# Design review: a minibinder against HisH

The target is imidazole glycerol phosphate synthase subunit HisH from Actinomycetes.

Target sequence: MVVPGVGAFAACMAGLEAVNAREILQKRIASGRPVLGICVGMQVLFSAGIEHGIESEGLGVLDGRVELLQAPILPHMGWNTITPPAGSVLFAGLDPQTRFYFVHSYAVHDTAGLVTTAHHGEDFVAAVEHGVVSATQFHPEKSADAGAVVLSNWLATL

Starting binder sequence: QREEIVRALMEVLSLDDEIYEETKDPDAVALIAIMLAIAFDEESEERRVRVLRRIVRILREALRRLRRGEITPEEARERLRRALEELLEAYRQ

In silico complex, binder last:
């Protein structure tokens, strides 16, 4: 299952709840079927989102809180490099200098699993691979050939 | 088949972003997420490509009408909901 998402965390969660996406996602994960979250679709997989001091409950499939990125310039908008961990499936075969397209003001700072980091004012989770759950803060569809490689690598897990 | 799936998926994700920019409606984005769930429930790569390409056509048409001012954001969401119901019917065997 691919979970796209744009806009505010709380609004995206309300939309997902309105269409019963929580139950669909939880059943898919419980049956061992791969999930990919993208941008705000990544963020809603976590425990909570904090926007303007207000906490909204996430889907809670990954541990962490989505908070305002501590950077002098927000949103983080543009191409940036990443630091994948050893054993990453998503980033297999990609050059360490590969750039991906980001557009976000909020991020998770740490979580369990295979964590890929990027830096913008501070380090943040740019991608995570944890069991059947994968997610990217960047937009593969806006990341040219590198984005296509990430999607192809994820598809190989199905 | 994998290259075709990647291209169609990238197009769905791009159209999702554009529809959100035109509507500011997170419910429309959530409907697209469920359409993608249908595509990725397919075990056959050939069937997955067909479902993804059908989603691309649905989203392209909705976006075209939004940009021409032919439908409102609310009308676009209802079109996406209707298309989702038709997809569920067609692919729930």
């Amino acid at each position: 299952m691919v979970v796209p998402g744009v806009g505010a965390f709380a609004a995206c969660m309300a939309g997902l709840e309105a269409v019963n996406a929580r139950e669909i996602l939880q059943k898919r994960i419980a049956s061992g079927r791969p999930v990919l979250g993208i941008c705000v679709g990544m963020q809603v997989l976590f425990s909570a989102g904090i926007e303007h001091g207000i906490e909204s409950e996430g889907l809670g499939v990954l541990d962490g809180r989505v908070e305002l990125l501590q950077a002098p310039i927000l949103p983080h908008m543009g191409w940036n490099t990443i630091t994948p961990p050893a054993g990453s499936v998503l980033f297999a075969g990609l050059d360490p200098q590969t750039r991906f397209y980001f557009v976000h003001s909020y991020a998770v700072h740490d979580t369990a699993g295979l964590v890929t980091t990027a830096h913008h004012g501070e380090d943040f989770v740019a991608a995570v691979e944890h069991g059947v759950v994968s997610a990217t803060q960047f937009h593969p569809e806006k990341s040219a050939d590198a984005g296509a490689v990430v999607l192809s690598n994820w598809l190989a897990t199905l | 088949q994998r290259e075709e799936i990647v291209r169609a998926l990238m197009e769905v994700l791009s159209l999702d972003d554009e529809i959100y920019e035109e509507t500011k409606d997170p419910d429309a984005v959530a409907l697209i997420a469920i359409m993608l769930a249908i595509a990725f429930d397919e075990e056959s790569e050939e069937r997955r490509v067909r479902v993804l390409r059908r989603i691309v056509r649905i989203l392209r048409e909705a976006l075209r009408r939004l940009r021409r001012g032919e439908i409102t954001p609310e009308e676009a969401r209802e079109r996406l909901r209707r298309a989702l119901e038709e997809l569920l019917e067609a692919y729930r065997q």

All structures and binding effects described here are inferred by computation, not observed in experiments.

## Step 1: P26I+A33Y+I34F

P26I+A33Y+I34F, all in the binder's second helix, comes out far behind the starting design in the prediction. I26 adds target C12 to its A11 contact, but Y33 leaves target P4 and only grazes I38 and G41, while F34 trades target I24 for L16. Binder D16 and A30 also lose contacts. The rings may be too bulky to let this helix settle, though no change is tested alone. The starting design remains the incumbent.

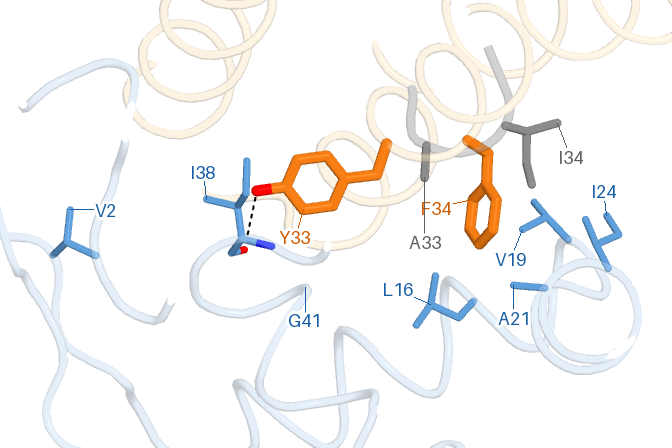
I34F and A33Y near target L16, V19, I24 and I38, with old side chains gray, new ones orange and target residues blue. Each close-up shows one of several predicted models, with close polar atoms joined by dashes; the text follows the consensus of the predictions, so the two can differ.

## Step 2: M10Y+A30S+A33E

With M10Y+A30S+A33E, predicted binding is greatly reduced. In the incumbent, M10 in the first helix lies against target E141, A148 and L151, A30 against G15, L16 and V19, and A33 against P4. The variant has no reliable placement, so its contacts cannot be read. Adding polar groups to these largely nonpolar patches is a plausible cause.

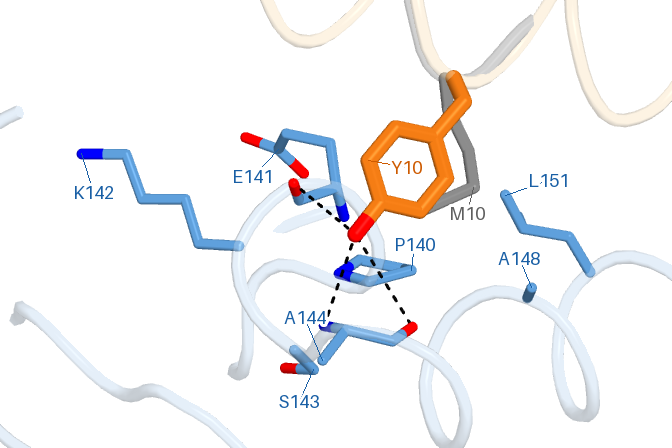
M10Y with target E141, A148 and L151.

## Step 3: D16A+F40T

D16A+F40T is predicted to improve binding and becomes the incumbent. Binder D16 held a carboxylate against nonpolar target P4; A16 makes no lasting contact, and binder L13 now reaches P4. In the second helix, T40 gives up F40's contacts with target V2, L155 and R28, but keeps W154 and L158 and hydrogen-bonds to the M1 backbone. Binder L9 gains target L155, and binder R2 bonds to the S152 backbone. Removing an awkward charge or a bulky ring may let the first helix seat better.

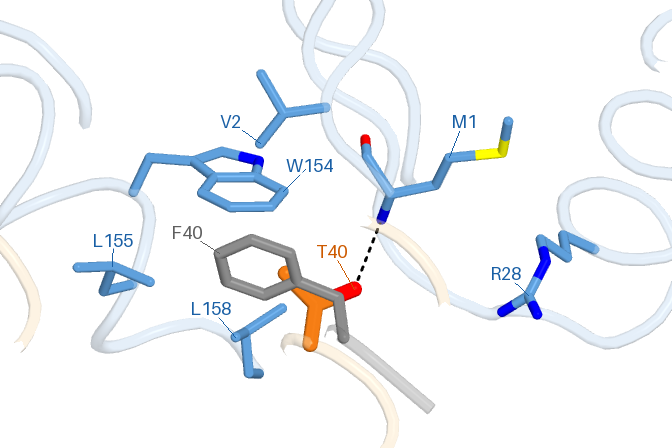
F40T among target M1, V2, R28, W154, L155 and L158.

## Step 4: L13M+V29A+R48Q

L13M+V29A+R48Q falls far behind the incumbent in the prediction. M13 keeps the leucine's contacts and adds target L151, which binder L9 loses. A29 is too short to hold target P4 as the valine did, and position 48, in the third helix, stays at the fringe of target L158. Binder T40 also loses target W154 and shifts its hydrogen bond from M1 to V2. Thinner nonpolar packing could explain the drop.

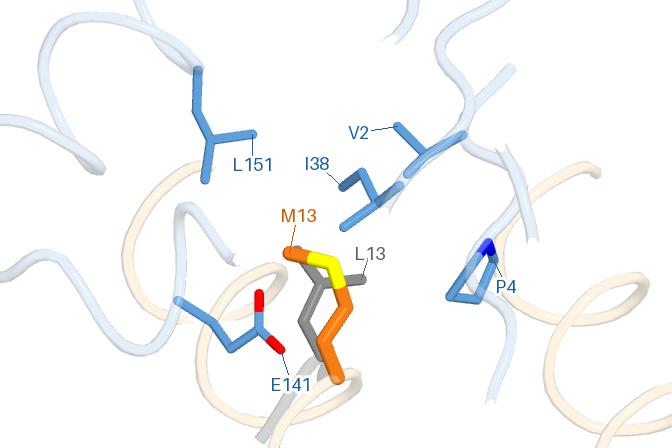
L13M with target V2, P4, I38, E141 and L151.

## Step 5: Y20R+L36A

Y20R+L36A is predicted to impair binding severely. Binder Y20 covers target V6 and G7, whereas R20 retains only V6. Binder L36 rests on target V2 and P4, and A36 reaches neither. The hydrogen bonds from binder R2 and T40 to the target backbone also disappear. Both changes remove nonpolar surface from the target's N-terminal stretch, so either could be responsible.

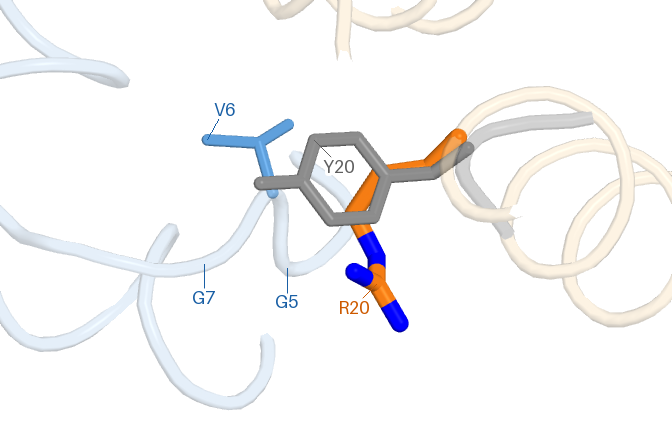
Y20R beside target G5, V6 and G7.

## Step 6: S14T+I34M

S14T+I34M leaves predicted binding essentially unchanged, and the incumbent stays. T14, like the serine, only brushes target E141. M34 meets the same target residues as the isoleucine: V19, A21 and I24. This hydrophobic patch appears to accept a flexible aliphatic chain in place of a branched one.

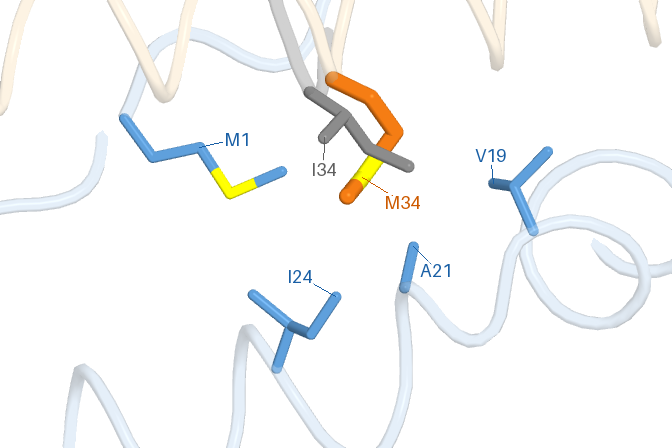
I34M against target V19, A21 and I24.

## Step 7: L9V+I34F

Under L9V+I34F, predicted binding drops sharply. Binder L9 spans target V2, L151 and L155, but the shorter valine reaches only L151. F34 keeps the isoleucine's partners, while binder T40 loses its bond to target M1. The shortening at position 9 is the more visible defect. However, F34 also featured in the large loss of step 1, so the ring may fit poorly despite keeping its contacts.

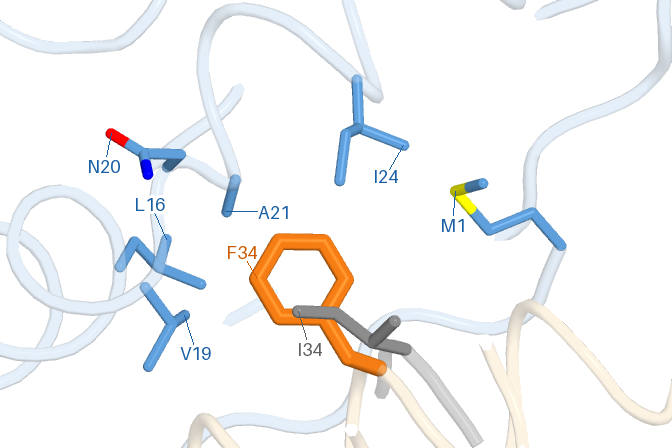
I34F near target L16, V19, A21 and I24.

## Step 8: S14E+Y20D+D41G

S14E+Y20D+D41G comes out behind in the prediction. E14 contacts target E141, bringing like charges together. D20 loses target G7, as the arginine did. At the end of the second helix's contact face, G41 gives up the aspartate's salt bridges to target R28 and R33, and glycine also tends to weaken helices. A new backbone hydrogen bond from binder A37 to target R28 apparently does not compensate.

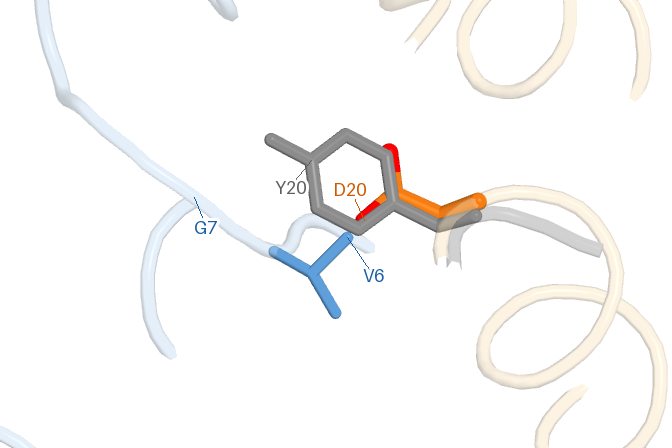
Y20D beside target V6 and G7.

## Step 9: I5V+S14N+D27E

Predicted binding is improved by I5V+S14N+D27E, which becomes the incumbent. V5 keeps the isoleucine's contact with target L155. Where the serine was marginal, N14 rests against target E141 and hydrogen-bonds to its backbone and to K142; a neutral amide can do this without repelling the glutamate. Near the start of the second helix, the longer E27 settles against target A18 and V19, which the aspartate only skimmed. Both N14 and E27 plausibly contribute, but their shares cannot be separated.

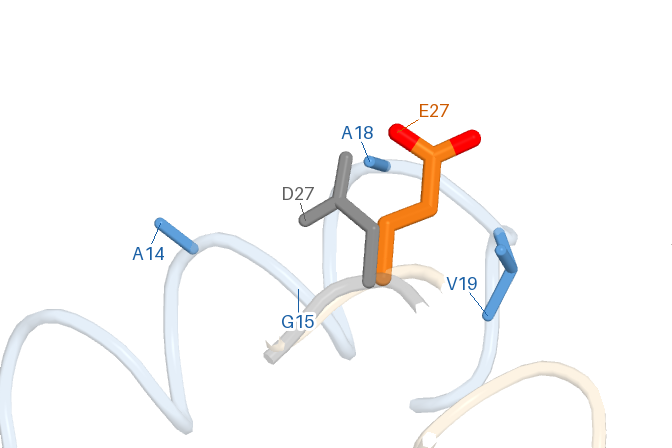
D27E alongside target A14, G15, A18 and V19.

## Step 10: A33S+I34L+T40V

A33S+I34L+T40V draws level with the incumbent in the prediction and is not kept. S33 adds a hydrogen bond to the target V2 backbone, and L34 preserves contact with target V19 and I24. V40 still meets target W154 and L158 but lacks the hydroxyl that bonded to M1. Either the gained and lost bonds offset each other, or neither matters much.

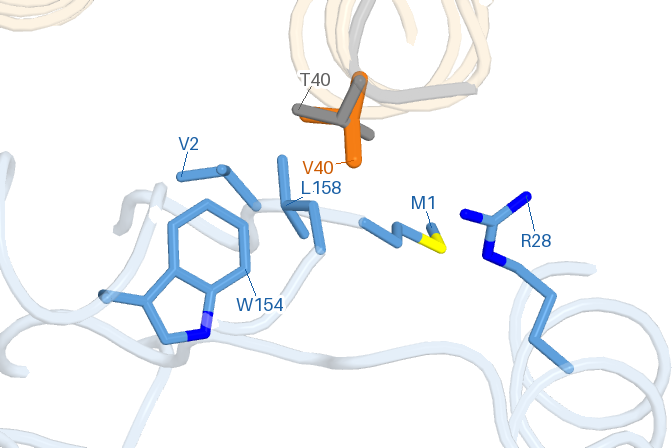
T40V with target M1, W154 and L158.

## Step 11: L13M+V29L

L13M+V29L makes no appreciable difference to predicted binding, so the incumbent holds. M13 keeps target I38 and E141 and exchanges P4 for V2 and L151. L29 moves from target P4 and V6 to G5. Since methionine is tolerated here, the loss in step 4 more likely involves V29A, R48Q or the combination.

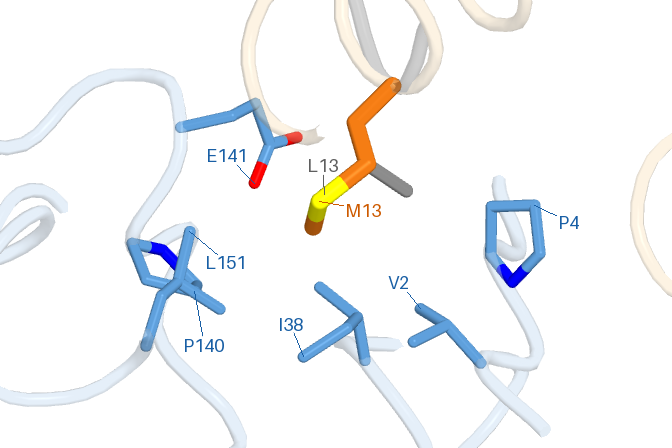
L13M among target V2, P4, I38, E141 and L151.

## Step 12: A30F+A37W+R48L

For A30F+A37W+R48L, predicted binding is about unchanged, and nothing is carried forward. F30 spreads over target V3, C12, G15 and L16 but leaves V19, and W37 adds target I24 to its M1 contact. Meanwhile, L48 loosens from target L158, and binder D41 loses its salt bridge to target R28. There seems to be room for rings at 30 and 37, although the added contact brings no net gain.

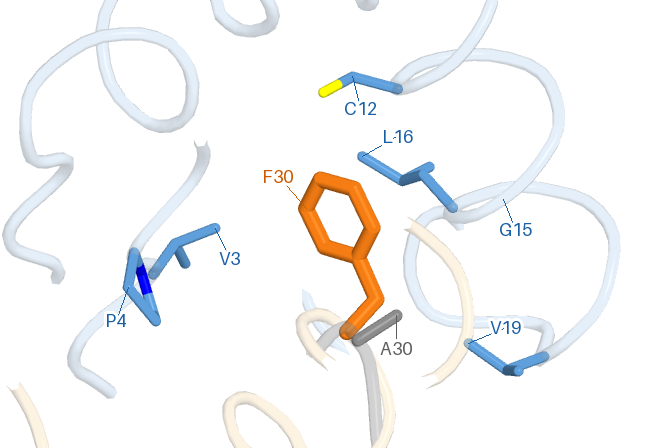
A30F near target V3, C12, G15, L16 and V19.

## Step 13: M10F+L13Q+Y20M

M10F+L13Q+Y20M is predicted to impair binding. F10 adds target P140 and G147 to the methionine's partners, but the polar Q13 loses target I38, and M20 loses target G7. Binder N14 also comes away from target E141, losing its bond to that backbone. The larger ring may push this part of the first helix outward, or the other changes may leave it less well anchored.

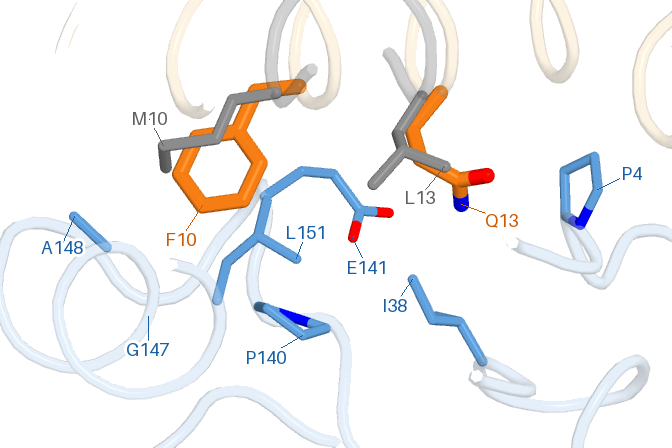
M10F and L13Q with target P4, I38, P140, E141, G147, A148 and L151.

## Step 14: L13V+T40Y+R48M

L13V+T40Y+R48M trails the incumbent in the prediction. V13 no longer reaches target P4, while M48 preserves the contact with target L158. Y40 regains target V2 and L155, much like the original phenylalanine, but forfeits the M1 hydrogen bond, and binder L9 loses L155. This reverses part of step 3 and suggests that a ring at 40 competes with L9 for that leucine.

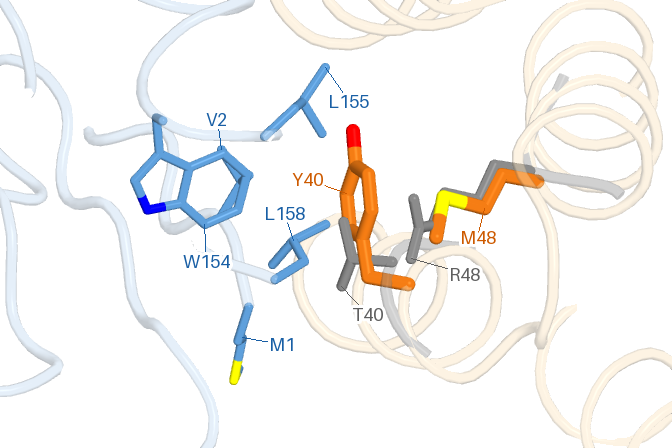
T40Y and R48M near target M1, V2, W154, L155 and L158.

## Step 15: P26Y+L36M

With P26Y+L36M, predicted binding stays about the same, and the incumbent is retained. Y26 leaves target A11, contacts V6, C12, G15 and L16, and hydrogen-bonds to the P4 backbone. M36 keeps target V2 and adds P4. Elsewhere, binder L9 loses target V2 and L151, and T40 loses its M1 bond, so the local gains may be paid for across the interface.

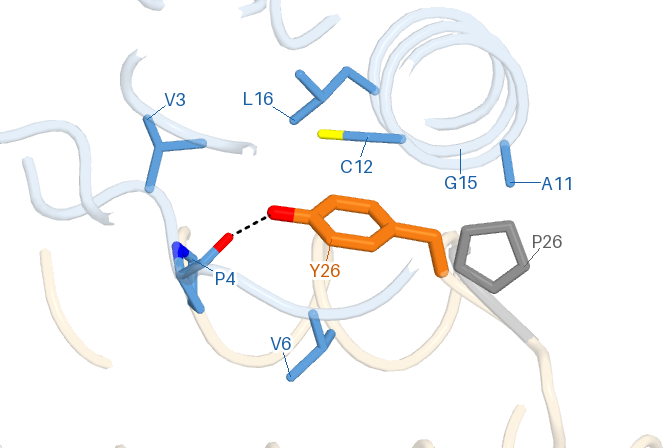
P26Y with target P4, V6, A11, C12, G15 and L16.

## Step 16: V5Y+P26K

V5Y+P26K brings a large reduction in predicted binding. Y5 extends from target L155 to L158, but nearby binder R2 loses both its contact and its hydrogen bond with target S152. K26 keeps target A11 and loses G15, and binder V29 loses target V6. The ring may displace the start of the first helix, while lysine brings a charge to a mostly nonpolar patch.

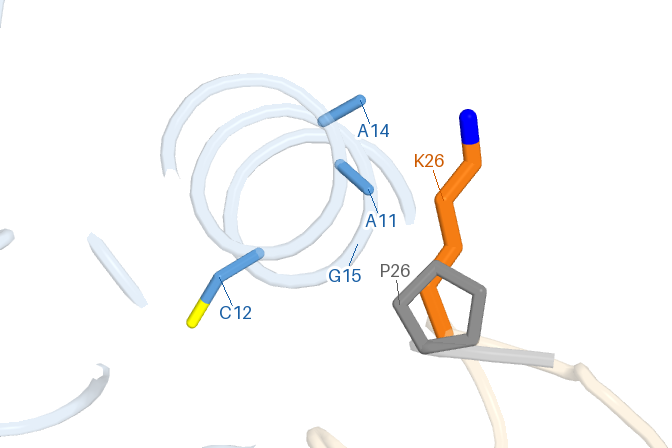
P26K beside target A11, C12, A14 and G15.

## Step 17: Q1S+R48I

Q1S+R48I ties with the incumbent in the prediction and is not adopted. Neither residue at the binder's N terminus holds a persistent target contact. I48 only skims target L158, which the arginine lay against. Together with the leucine in step 12, this suggests that position 48 is peripheral and need not be charged.

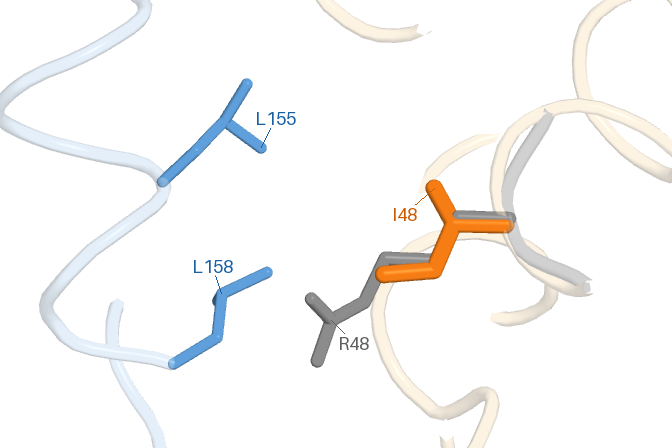
R48I near target L155 and L158.

## Step 18: V5F+A30N+D41S

V5F+A30N+D41S comes out far behind in the prediction. F5 gains nothing beyond target L155, while binder L9 loses that residue and binder R2 loses target A156. The polar N30 leaves target L16 and V19 for G15, and S41 cannot replace the salt bridges to target R28 and R33. Each change echoes an earlier unfavorable combination, but none is isolated.

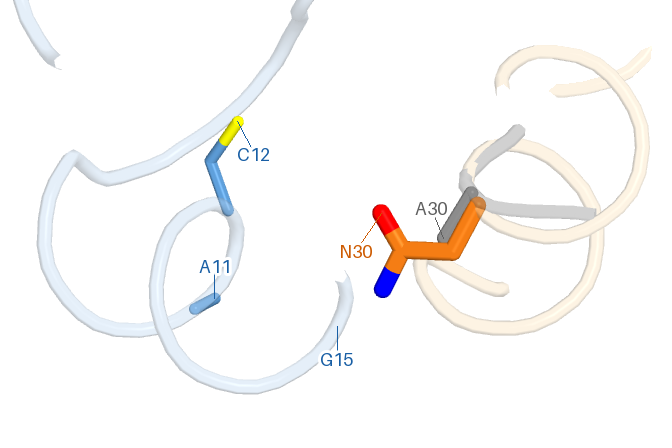
A30N near target A11, C12 and G15, with the old binder superimposed on the new pose.

## The resulting design

The best design overall is the incumbent from step 9, carrying I5V+S14N+D16A+D27E+F40T. Its predicted binding is improved over the start, and its interface is modelled with confidence.

Final binder sequence: QREEVVRALMEVLNLADEIYEETKDPEAVALIAIMLAIATDEESEERRVRVLRRIVRILREALRRLRRGEITPEEARERLRRALEELLEAYRQ

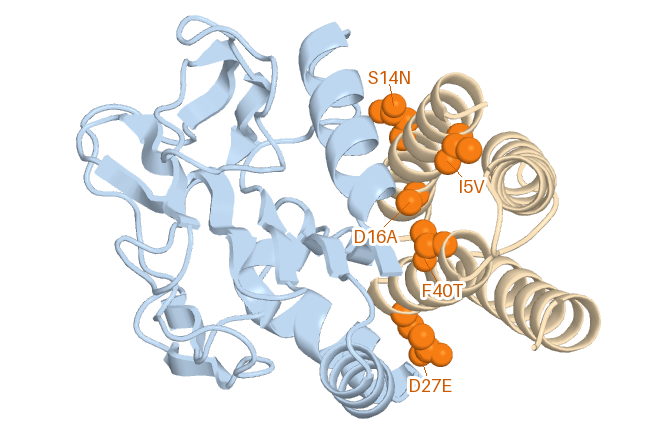
The whole final complex, with the target pale blue, the binder pale orange and side chains that differ from the start as orange spheres.

## What this target wants from a binder

The predictions favor two largely aliphatic helical faces with polar contacts at their edges, though every inference rests on combined changes.

On the binder's first helix, V5, V6, L9 and M10 cover target A148, L151 and L155, while leucine or methionine at 13 reaches target I38. Y20 is the only residue tried there that covers both target V6 and G7. On the polar side, binder R2 bonds to target S152, N14 engages the E141–K142 loop, and D17 pairs with K142.

On the second helix, binder P26, E27, A30, L31 and I34 line the target surface from A11 to I24. Position 30 appears to need a nonpolar residue, small or large, and 34 accepts isoleucine, leucine or methionine. Binder V29 and L36 need enough length to reach the target's N-terminal stretch. The predictions also favor alanine or serine at 33, a compact threonine or valine at 40, and aspartate at 41 facing target R28 and R33.

The predictions disfavor combinations with rings at binder positions 5, 10, 33, 34 or 40, shorter chains at 9, 13, 29 or 36, polar residues at 13 or 30, isoleucine or lysine at 26, or an acid at 14. Rings at 26, 30 and 37 fit, but their extra contacts bring no net predicted benefit.